Researcher: How does an antibody grip a surface where exposed hydrophobic side chains lie between lysines and a glutamate-rich helix? That is the problem this bacterial DUF2188 domain-containing protein poses for our Fv.

The target sequence is: MGKNQHVVPHNGKWAVRGEGNERVTKITLTQKEAIEIAEEIARHQKSNTKIHGKDGKIRAGNCYSHTEPHKN

The starting Fv is: VH: EVQLVESGGGLVQPGGSLRLSCAASGFDMIYETMHWVRQAPGKGLEWVARIRTLSGRARYADSVKGRFTISADTSKNTAYLQMNSLRAEDTAVYYCARFDLYDEDDDKLNIYWGQGTLVTVSS VL: DIQMTQSPSSLSASVGDRVTITCRASQDISYGDYQVLAWYQQKPGKAPKLLIYWASRLQSGVPSRFSGSGSGTDFTLTISSLQPEDFATYYCQQFLSTRWTFGQGTKVEIK

The predicted pose of the binder on its target:
């Protein structure tokens, strides 16, 4: 099972970061693009996504692990 | 050093097929979006297609939809453009390209273009 | 898709002239504080060369006579004092969407 994938605000843009990593995996201009990339990684690795709002709070996510399914 | 190298161009008859390759070095394309852009002789730049390399999710310009297929093999760090049912208006230099939003300075942007590969569709 | 319209399609100017090229997007291409527009220079037989990104930020190594301005839907590339090496075709591009679109190009010829 891979690391959960966070979508976080990043200096006026957006980033995808694996949970616990210090470095981001990918920077994107838009949140939509970051979410798409995070979902693809999480689906590939059978982990979850955690989507942060601009305030830093987690506002959404999807589960691709076997622990508990989320609505897609 | 980041490089993109296109190959597979050539002369083909209308209705024919070609597969273009874009070999990348200096970065891992697994999390990238890769693009194809073409330019007909004496004409402007036209976006053709893009792909998310991990998932294979693709988008196409209307002018090529249904005839062209973009793909990627991340193990070979290579993107492809399969061109079927070629027409004279598909004659162009085909470039692959990638924007990179640089992490050390989030406002900096690098763009990488290949050298281009010529596709000529002619009877 | 976001349509990009350049004007003029071509121009002739003398060395030392101030040259202005405009680009209009069919819809607002901003994202936050970013104007998501690039300008390219292309010489025959070569790939496009990035001049300006974020509408106004000069790419490293590009001469300071080049500048970009504009916001929302209306953008301008200016060459303050045209040089012989500036003979080329110039393109604007929006990259707000991953479905990129380019202006038709502006060919600049030296008289």

Modeller: Every structure and effect here is a computed prediction, unconfirmed by experiment. Numbering runs sequentially along each chain, without an antibody numbering scheme. Each step is compared with the incumbent, the best design so far.

Researcher: Light-chain Tyr31 in CDR-L1 rests against target Trp14, Leu29 and Thr30, and hydrogen-bonds to Trp14 and the Gln31 backbone. Before I order Tyr31 to Ser, does it hurt binding?

Modeller: Yes, predicted binding suffers. No reliable pose emerges, but serine is probably too short to cover that patch.

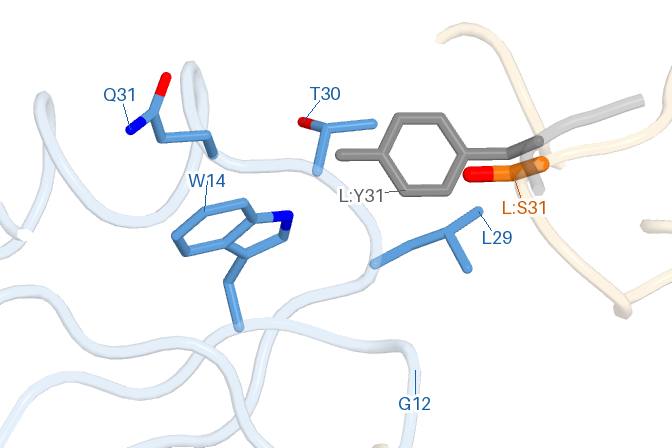
Light-chain Tyr31 to Ser, with the old side chain gray, the new one orange, and target residues including Trp14, Leu29 and Thr30 blue. Only one of the repeated predictions is pictured each time, with dashes for its possible hydrogen bonds; a bond that most other predictions lack is treated as absent in the text.

Researcher: In CDR-H3, heavy-chain Asp103 hydrogen-bonds to target His10 and lies against Ile27, while heavy-chain Asp107 grazes target Lys13. Does binding get worse or better with Asp103 to Gln plus Asp107 to Trp?

Modeller: Far worse, by prediction, and the placement is uncertain. Lost acidity near target Lys13 or added bulk could be responsible; the pair doesn't separate them.

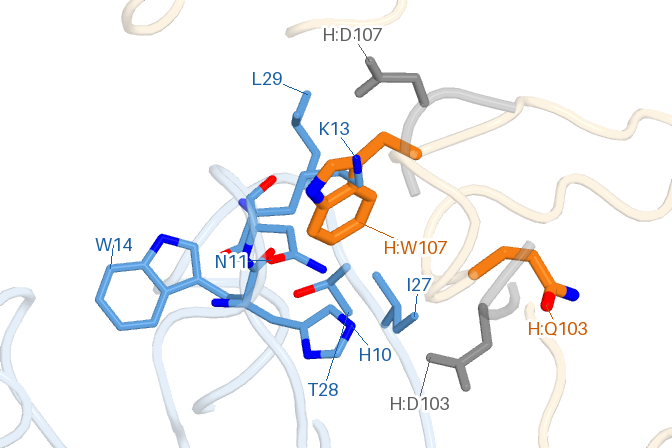
Heavy-chain Asp103 to Gln and Asp107 to Trp, overlaid on the earlier pose near target His10, Lys13 and Ile27.

Researcher: Heavy-chain Arg52 in CDR-H2 lies against the target helix, forming salt bridges with Glu36 and Glu40. Light-chain Leu96 in CDR-L3 skims target Leu29 and Thr30. Would Arg52 to Gly with Leu96 to Phe bind better or worse than the incumbent?

Modeller: Much worse, as modelled, with no dependable pose. Removing the positive charge facing those glutamates is the likelier cause, though the phenylalanine may contribute.

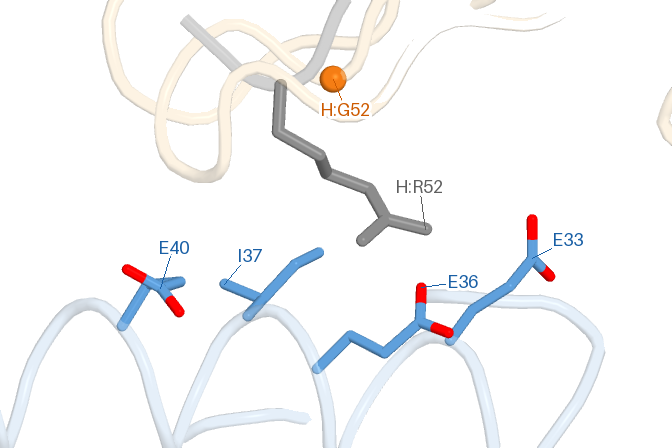
Heavy-chain Arg52 to Gly beside target Glu33, Glu36, Ile37 and Glu40.

Researcher: Target Glu40 also meets heavy-chain Ser55, through packing and a hydrogen bond, and heavy-chain Arg57, through a salt bridge. What is the effect of Ser55 to Arg with Arg57 to Tyr, both in CDR-H2?

Modeller: Negative, and strongly so in the prediction. The new contacts are unclear, but a long arginine presumably cannot stand in for a close-fitting serine, and tyrosine supplies no charge.

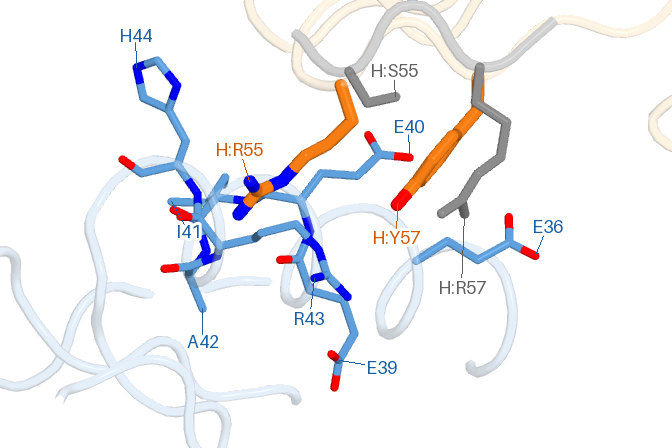
Heavy-chain Ser55 to Arg and Arg57 to Tyr, overlaid on the earlier pose near target Glu40, Arg43 and His44.

Researcher: Does heavy-chain Asp103 to Pro, replacing the contact with target His10 and Ile27, strengthen the hold?

Modeller: No, predicted binding gets far weaker, and the complex has no settled arrangement. Proline cannot make the side-chain hydrogen bond and may distort the loop. Losing this aspartate could also explain the earlier glutamine and tryptophan result.

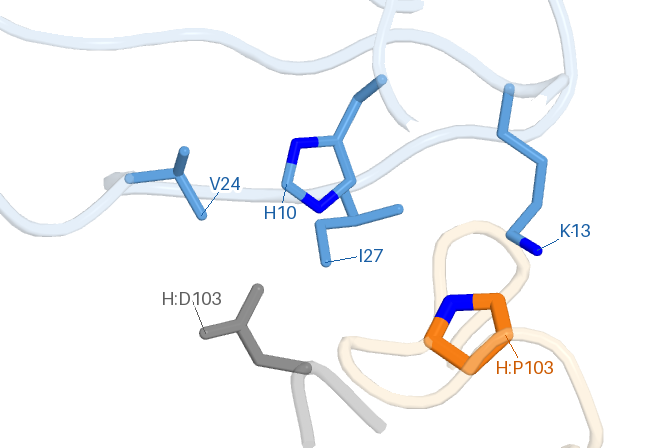
Heavy-chain Asp103 to Pro, overlaid on the earlier pose near target His10 and Ile27.

Researcher: Light-chain Tyr31 to Phe removes the hydroxyl from the residue bonded to target Trp14 and Gln31. Before it goes on the order sheet, does it hurt?

Modeller: No, it is predicted to be essentially neutral, so the incumbent stays. The ring still covers target Leu29 and Thr30, suggesting that its packing matters most here. Its hydrogen bonds and Trp14 contact disappear, and light-chain Val36 leaves target Leu29, while light-chain Tyr34 gains a hydrogen bond to the target Asn11 backbone.

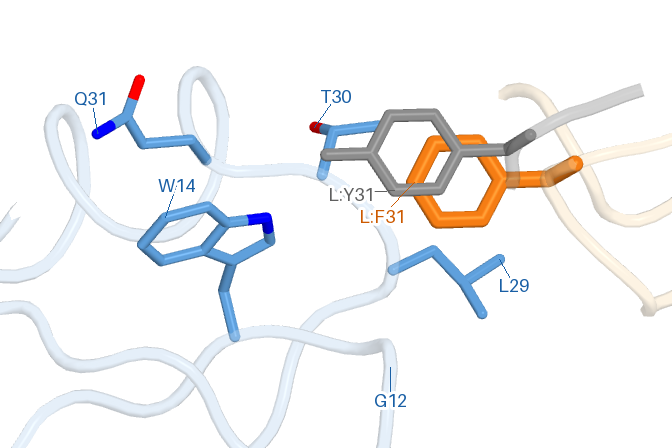
Light-chain Tyr31 to Phe beside target Trp14, Leu29, Thr30 and Gln31.

Researcher: Heavy-chain Arg52 pairs with target Glu36 and Glu40, and heavy-chain Arg57 with that same Glu40. Is binding worse or better with Arg52 to Ile plus Arg57 to Tyr?

Modeller: Worse, the prediction says. There is no trustworthy pose, but neutral replacements would leave the acidic helix without these charge partners.

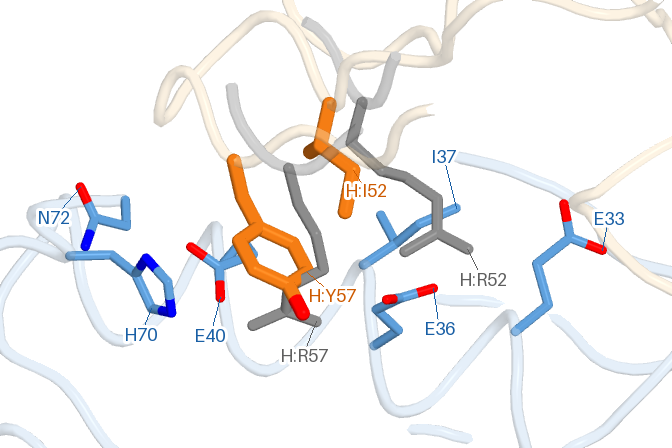
Heavy-chain Arg52 to Ile and Arg57 to Tyr near target Glu36, Ile37 and Glu40.

Researcher: Would heavy-chain Ser55 to Thr alone, at the hydrogen bond to target Glu40, bind better or worse than the incumbent?

Modeller: Far worse in the prediction, with the pose unresolved. Threonine keeps a hydroxyl, so I infer that its extra methyl crowds the site or turns the hydroxyl away. Tight space would fit the arginine result at this position too.

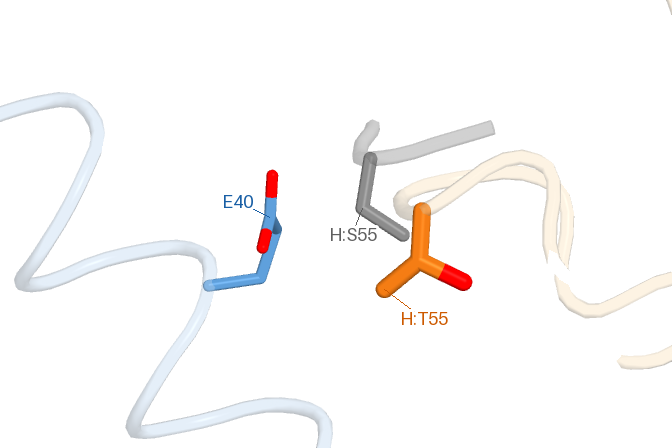
Heavy-chain Ser55 to Thr beside target Glu40.

Researcher: Heavy-chain Glu104 in CDR-H3 has no consistent target contact. What does Glu104 to Asp do for binding?

Modeller: Positive, as computed, and this becomes the incumbent. The aspartate only brushes target Asn11, while heavy-chain Asp106 loses its contact with that residue and its backbone hydrogen bond to target Lys13. These contacts don't explain the gain; the shorter side chain may let the loop settle differently.

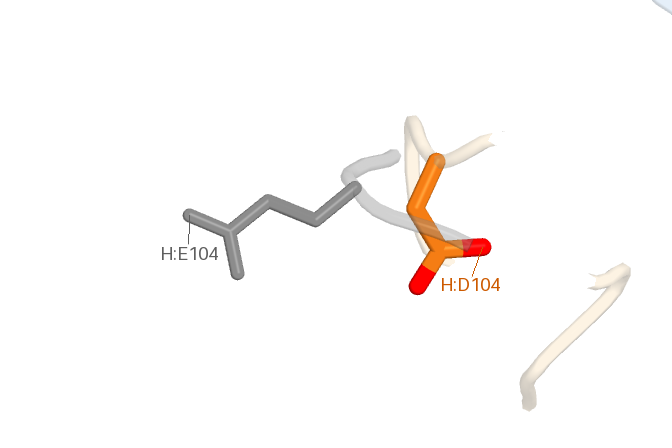
Heavy-chain Glu104 to Asp, with no target residue close enough to draw.

Researcher: Light-chain Thr98 in CDR-L3 also makes no lasting contact. Does Thr98 to Val strengthen the hold?

Modeller: No, modelled binding gets weaker. Valine stays clear of the target too, but heavy-chain Leu101 loses its packing against target Lys13 and Leu29. Perhaps the threonine hydroxyl indirectly helps position CDR-H3.

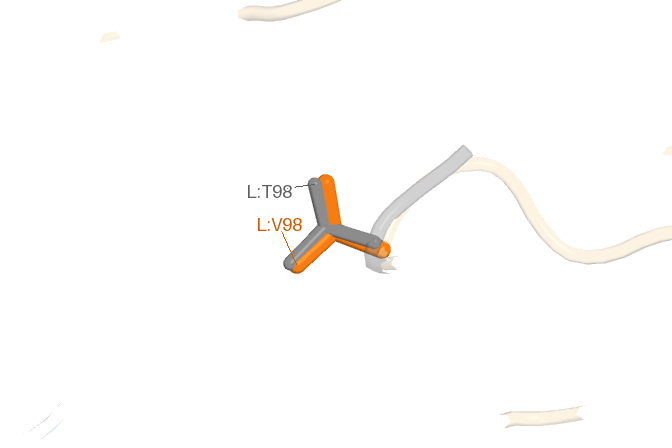
Light-chain Thr98 to Val, with no target residue near enough to show.

Researcher: Heavy-chain Tyr31 in CDR-H1 covers target Thr25 and Ile41, and light-chain Val36 in CDR-L1 touches target Leu29. Before I order heavy-chain Tyr31 to Leu with light-chain Val36 to Ile, does the pair hurt?

Modeller: Yes, binding is expected to suffer. The leucine reaches target Ile41 but not Thr25. The isoleucine keeps target Leu29, which light-chain Tyr34 loses, while light-chain Tyr31 gains packing against target Trp14. Leucine may span less surface than the ring, but neither mutation is isolated.

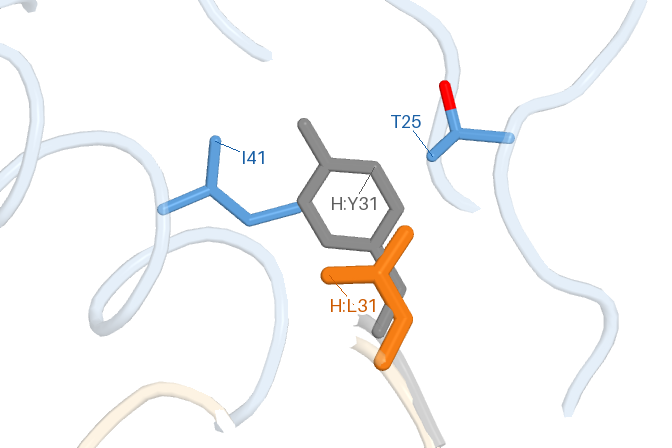
Heavy-chain Tyr31 to Leu beside target Thr25 and Ile41.

Researcher: Heavy-chain Phe99 in CDR-H3 only just reaches target Lys26. Does binding get worse or better with Phe99 to Leu?

Modeller: Better, by prediction, so it joins heavy-chain Asp104 in the incumbent. Leucine makes the same glancing contact, and heavy-chain Leu101 loses its packing against target Lys13. The contacts offer no explanation, though a better fit at the loop's base is possible.

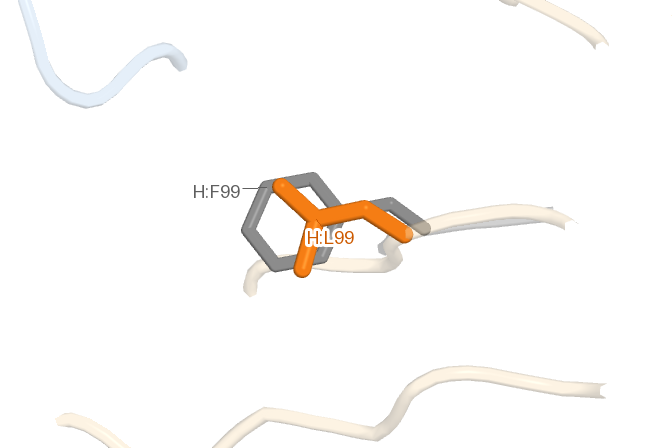
Heavy-chain Phe99 to Leu, with no target residue within drawing range.

Researcher: In this incumbent, light-chain Tyr31 still hydrogen-bonds to target Trp14 and the Gln31 backbone, and covers target Leu29 and Thr30. Would Tyr31 to Phe now bind better or worse?

Modeller: Worse than the incumbent, as modelled. The packing survives and the hydrogen bonds go, while heavy-chain Arg57 regains its salt bridge to target Glu40. Since the same mutation is neutral in the starting design, the hydroxyl's value seems to depend on the surrounding loops.

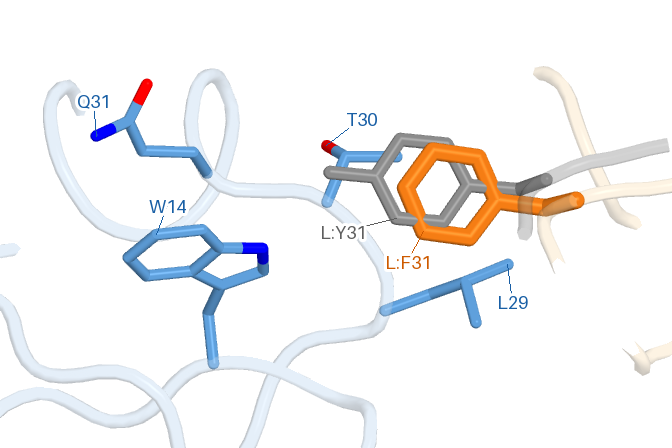
Light-chain Tyr31 to Phe near target Trp14, Leu29, Thr30 and Gln31.

Researcher: Heavy-chain Leu101 in CDR-H3 sits on target Ile27, Thr28 and Leu29. What is the effect of Leu101 to Arg?

Modeller: Negative, with a large predicted loss and no convincing pose. Arginine probably pushes a charge onto a mostly hydrophobic patch, close to the like charge of target Lys13.

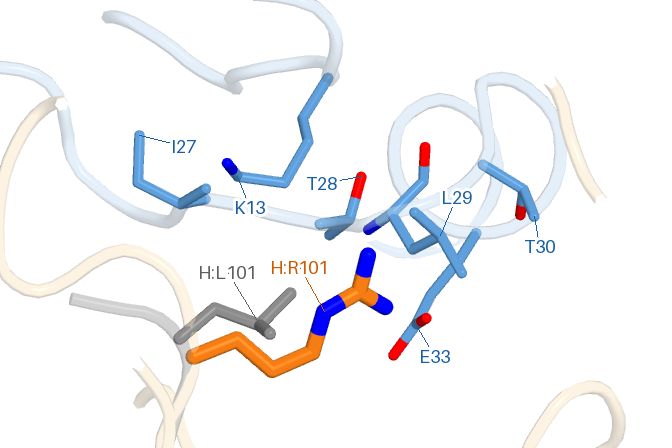
Heavy-chain Leu101 to Arg, overlaid on the earlier pose near target Lys13, Ile27 and Leu29.

Researcher: Heavy-chain Arg52 bridges to target Glu36 and Glu40 and touches Ile37, and heavy-chain Asp107 now forms a salt bridge with target Lys13. Does Arg52 to Ile with Asp107 to Tyr strengthen the hold?

Modeller: No, computed binding gets much weaker, and the geometry is uncertain. Each mutation removes a charge pairing, so either could be responsible.

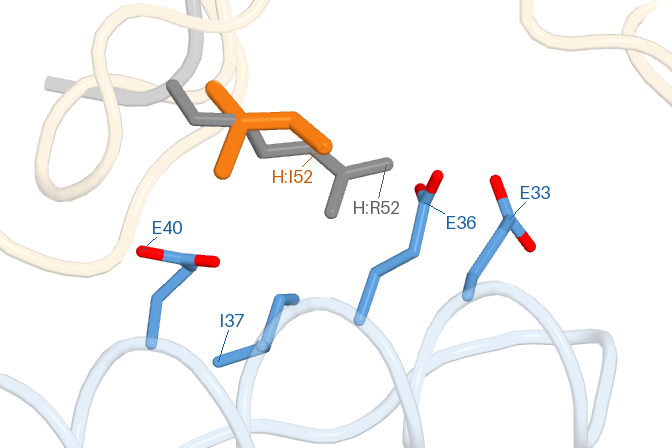
Heavy-chain Arg52 to Ile beside target Glu36, Ile37 and Glu40.

Researcher: Heavy-chain Leu101 contacts target Ile27, Thr28 and Leu29. Light-chain Tyr34 in CDR-L1 leans on target Lys13 and Leu29, hydrogen-bonding to Lys13 and the Asn11 backbone. Before I order Leu101 to Phe with Tyr34 to Phe, does the pair hurt?

Modeller: No, it is actually predicted to help, and both enter the incumbent. Heavy-chain Phe101 keeps the leucine's contacts and adds target Lys13, while light-chain Phe34 lies against target Gly12 and Lys13 without the hydrogen bonds. Light-chain Trp54 also reaches that lysine, and heavy-chain Asp100 gains a salt bridge to target Lys26.

Other polar links go: heavy-chain Arg52 to target Glu36, heavy-chain Asp105 to target Asn11, and light-chain Tyr31 to target Gln31. Broader packing around the lysine's hydrocarbon stem plausibly outweighs them, though neither mutation can take sole credit.

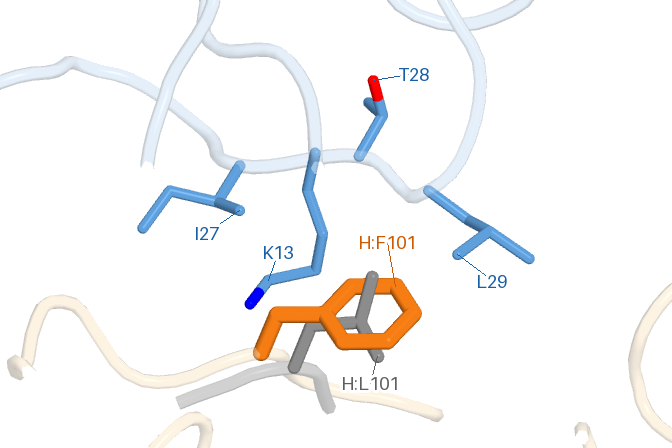
Heavy-chain Leu101 to Phe beside target Lys13, Ile27, Thr28 and Leu29.

Researcher: Light-chain Tyr31 bonds to target Trp14 and covers Leu29 and Thr30, while light-chain Phe34 covers target Gly12 and Lys13. Is binding worse or better with Tyr31 to Asp plus Phe34 to Asp?

Modeller: Far worse, as predicted. Light-chain Asp31 touches only target Leu29, and light-chain Asp34 makes no stable contact. Heavy-chain Arg52 regains its bridge to target Glu36 but leaves Ile37. Small charged groups apparently cannot replace the rings, even with a lysine nearby.

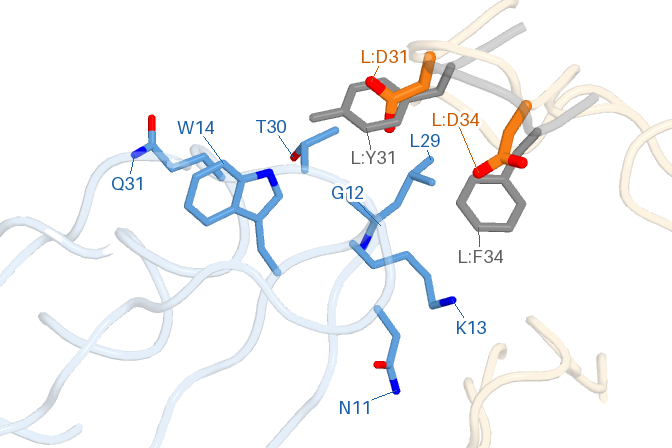
Light-chain Tyr31 to Asp and Phe34 to Asp near target Gly12, Lys13, Trp14 and Leu29.

Researcher: Which design comes out best overall?

Modeller: The one carrying heavy-chain Phe99 to Leu, Leu101 to Phe and Glu104 to Asp, with light-chain Tyr34 to Phe. It is predicted to bind far better than the start, with a confidently modelled interface.

Its sequence is: VH: EVQLVESGGGLVQPGGSLRLSCAASGFDMIYETMHWVRQAPGKGLEWVARIRTLSGRARYADSVKGRFTISADTSKNTAYLQMNSLRAEDTAVYYCARLDFYDDDDDKLNIYWGQGTLVTVSS VL: DIQMTQSPSSLSASVGDRVTITCRASQDISYGDFQVLAWYQQKPGKAPKLLIYWASRLQSGVPSRFSGSGSGTDFTLTISSLQPEDFATYYCQQFLSTRWTFGQGTKVEIK

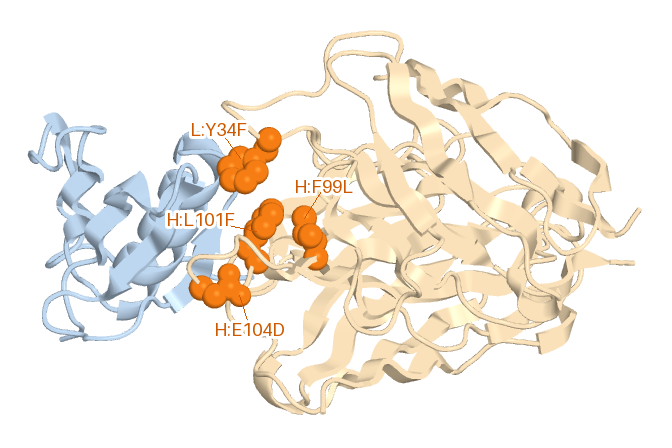
The whole final complex, with the target pale blue, the binder pale orange, and side chains that differ from the start as orange spheres.

Researcher: What does this target want from a binder?

Modeller: The predictions favor a hydrophobic, aromatic centre over target Ile27, Leu29 and the stem of Lys13, supplied by heavy-chain Phe101 and light-chain Tyr31, Phe34, Val36 and Trp54. Light-chain Tyr31 does best keeping its hydroxyl for target Trp14. Heavy-chain Tyr31 and Leu54 extend the packing to target Ile41.

Around that centre, they favor matched polar groups. Target Glu40 takes the positive heavy-chain Arg52, though that residue is only ever mutated in pairs, and the small hydroxyl-bearing heavy-chain Ser55. Acids serve the other side: heavy-chain Asp103 for target His10, heavy-chain Asp107 for target Lys13, and heavy-chain Glu32 and Asp100 for target Lys26. The smaller heavy-chain Leu99 and Asp104 are also preferred, possibly for loop shape.

They disfavor charged or small residues in the hydrophobic centre, neutral replacements for the arginine facing the helix, added bulk at heavy-chain Ser55, and proline in place of heavy-chain Asp103.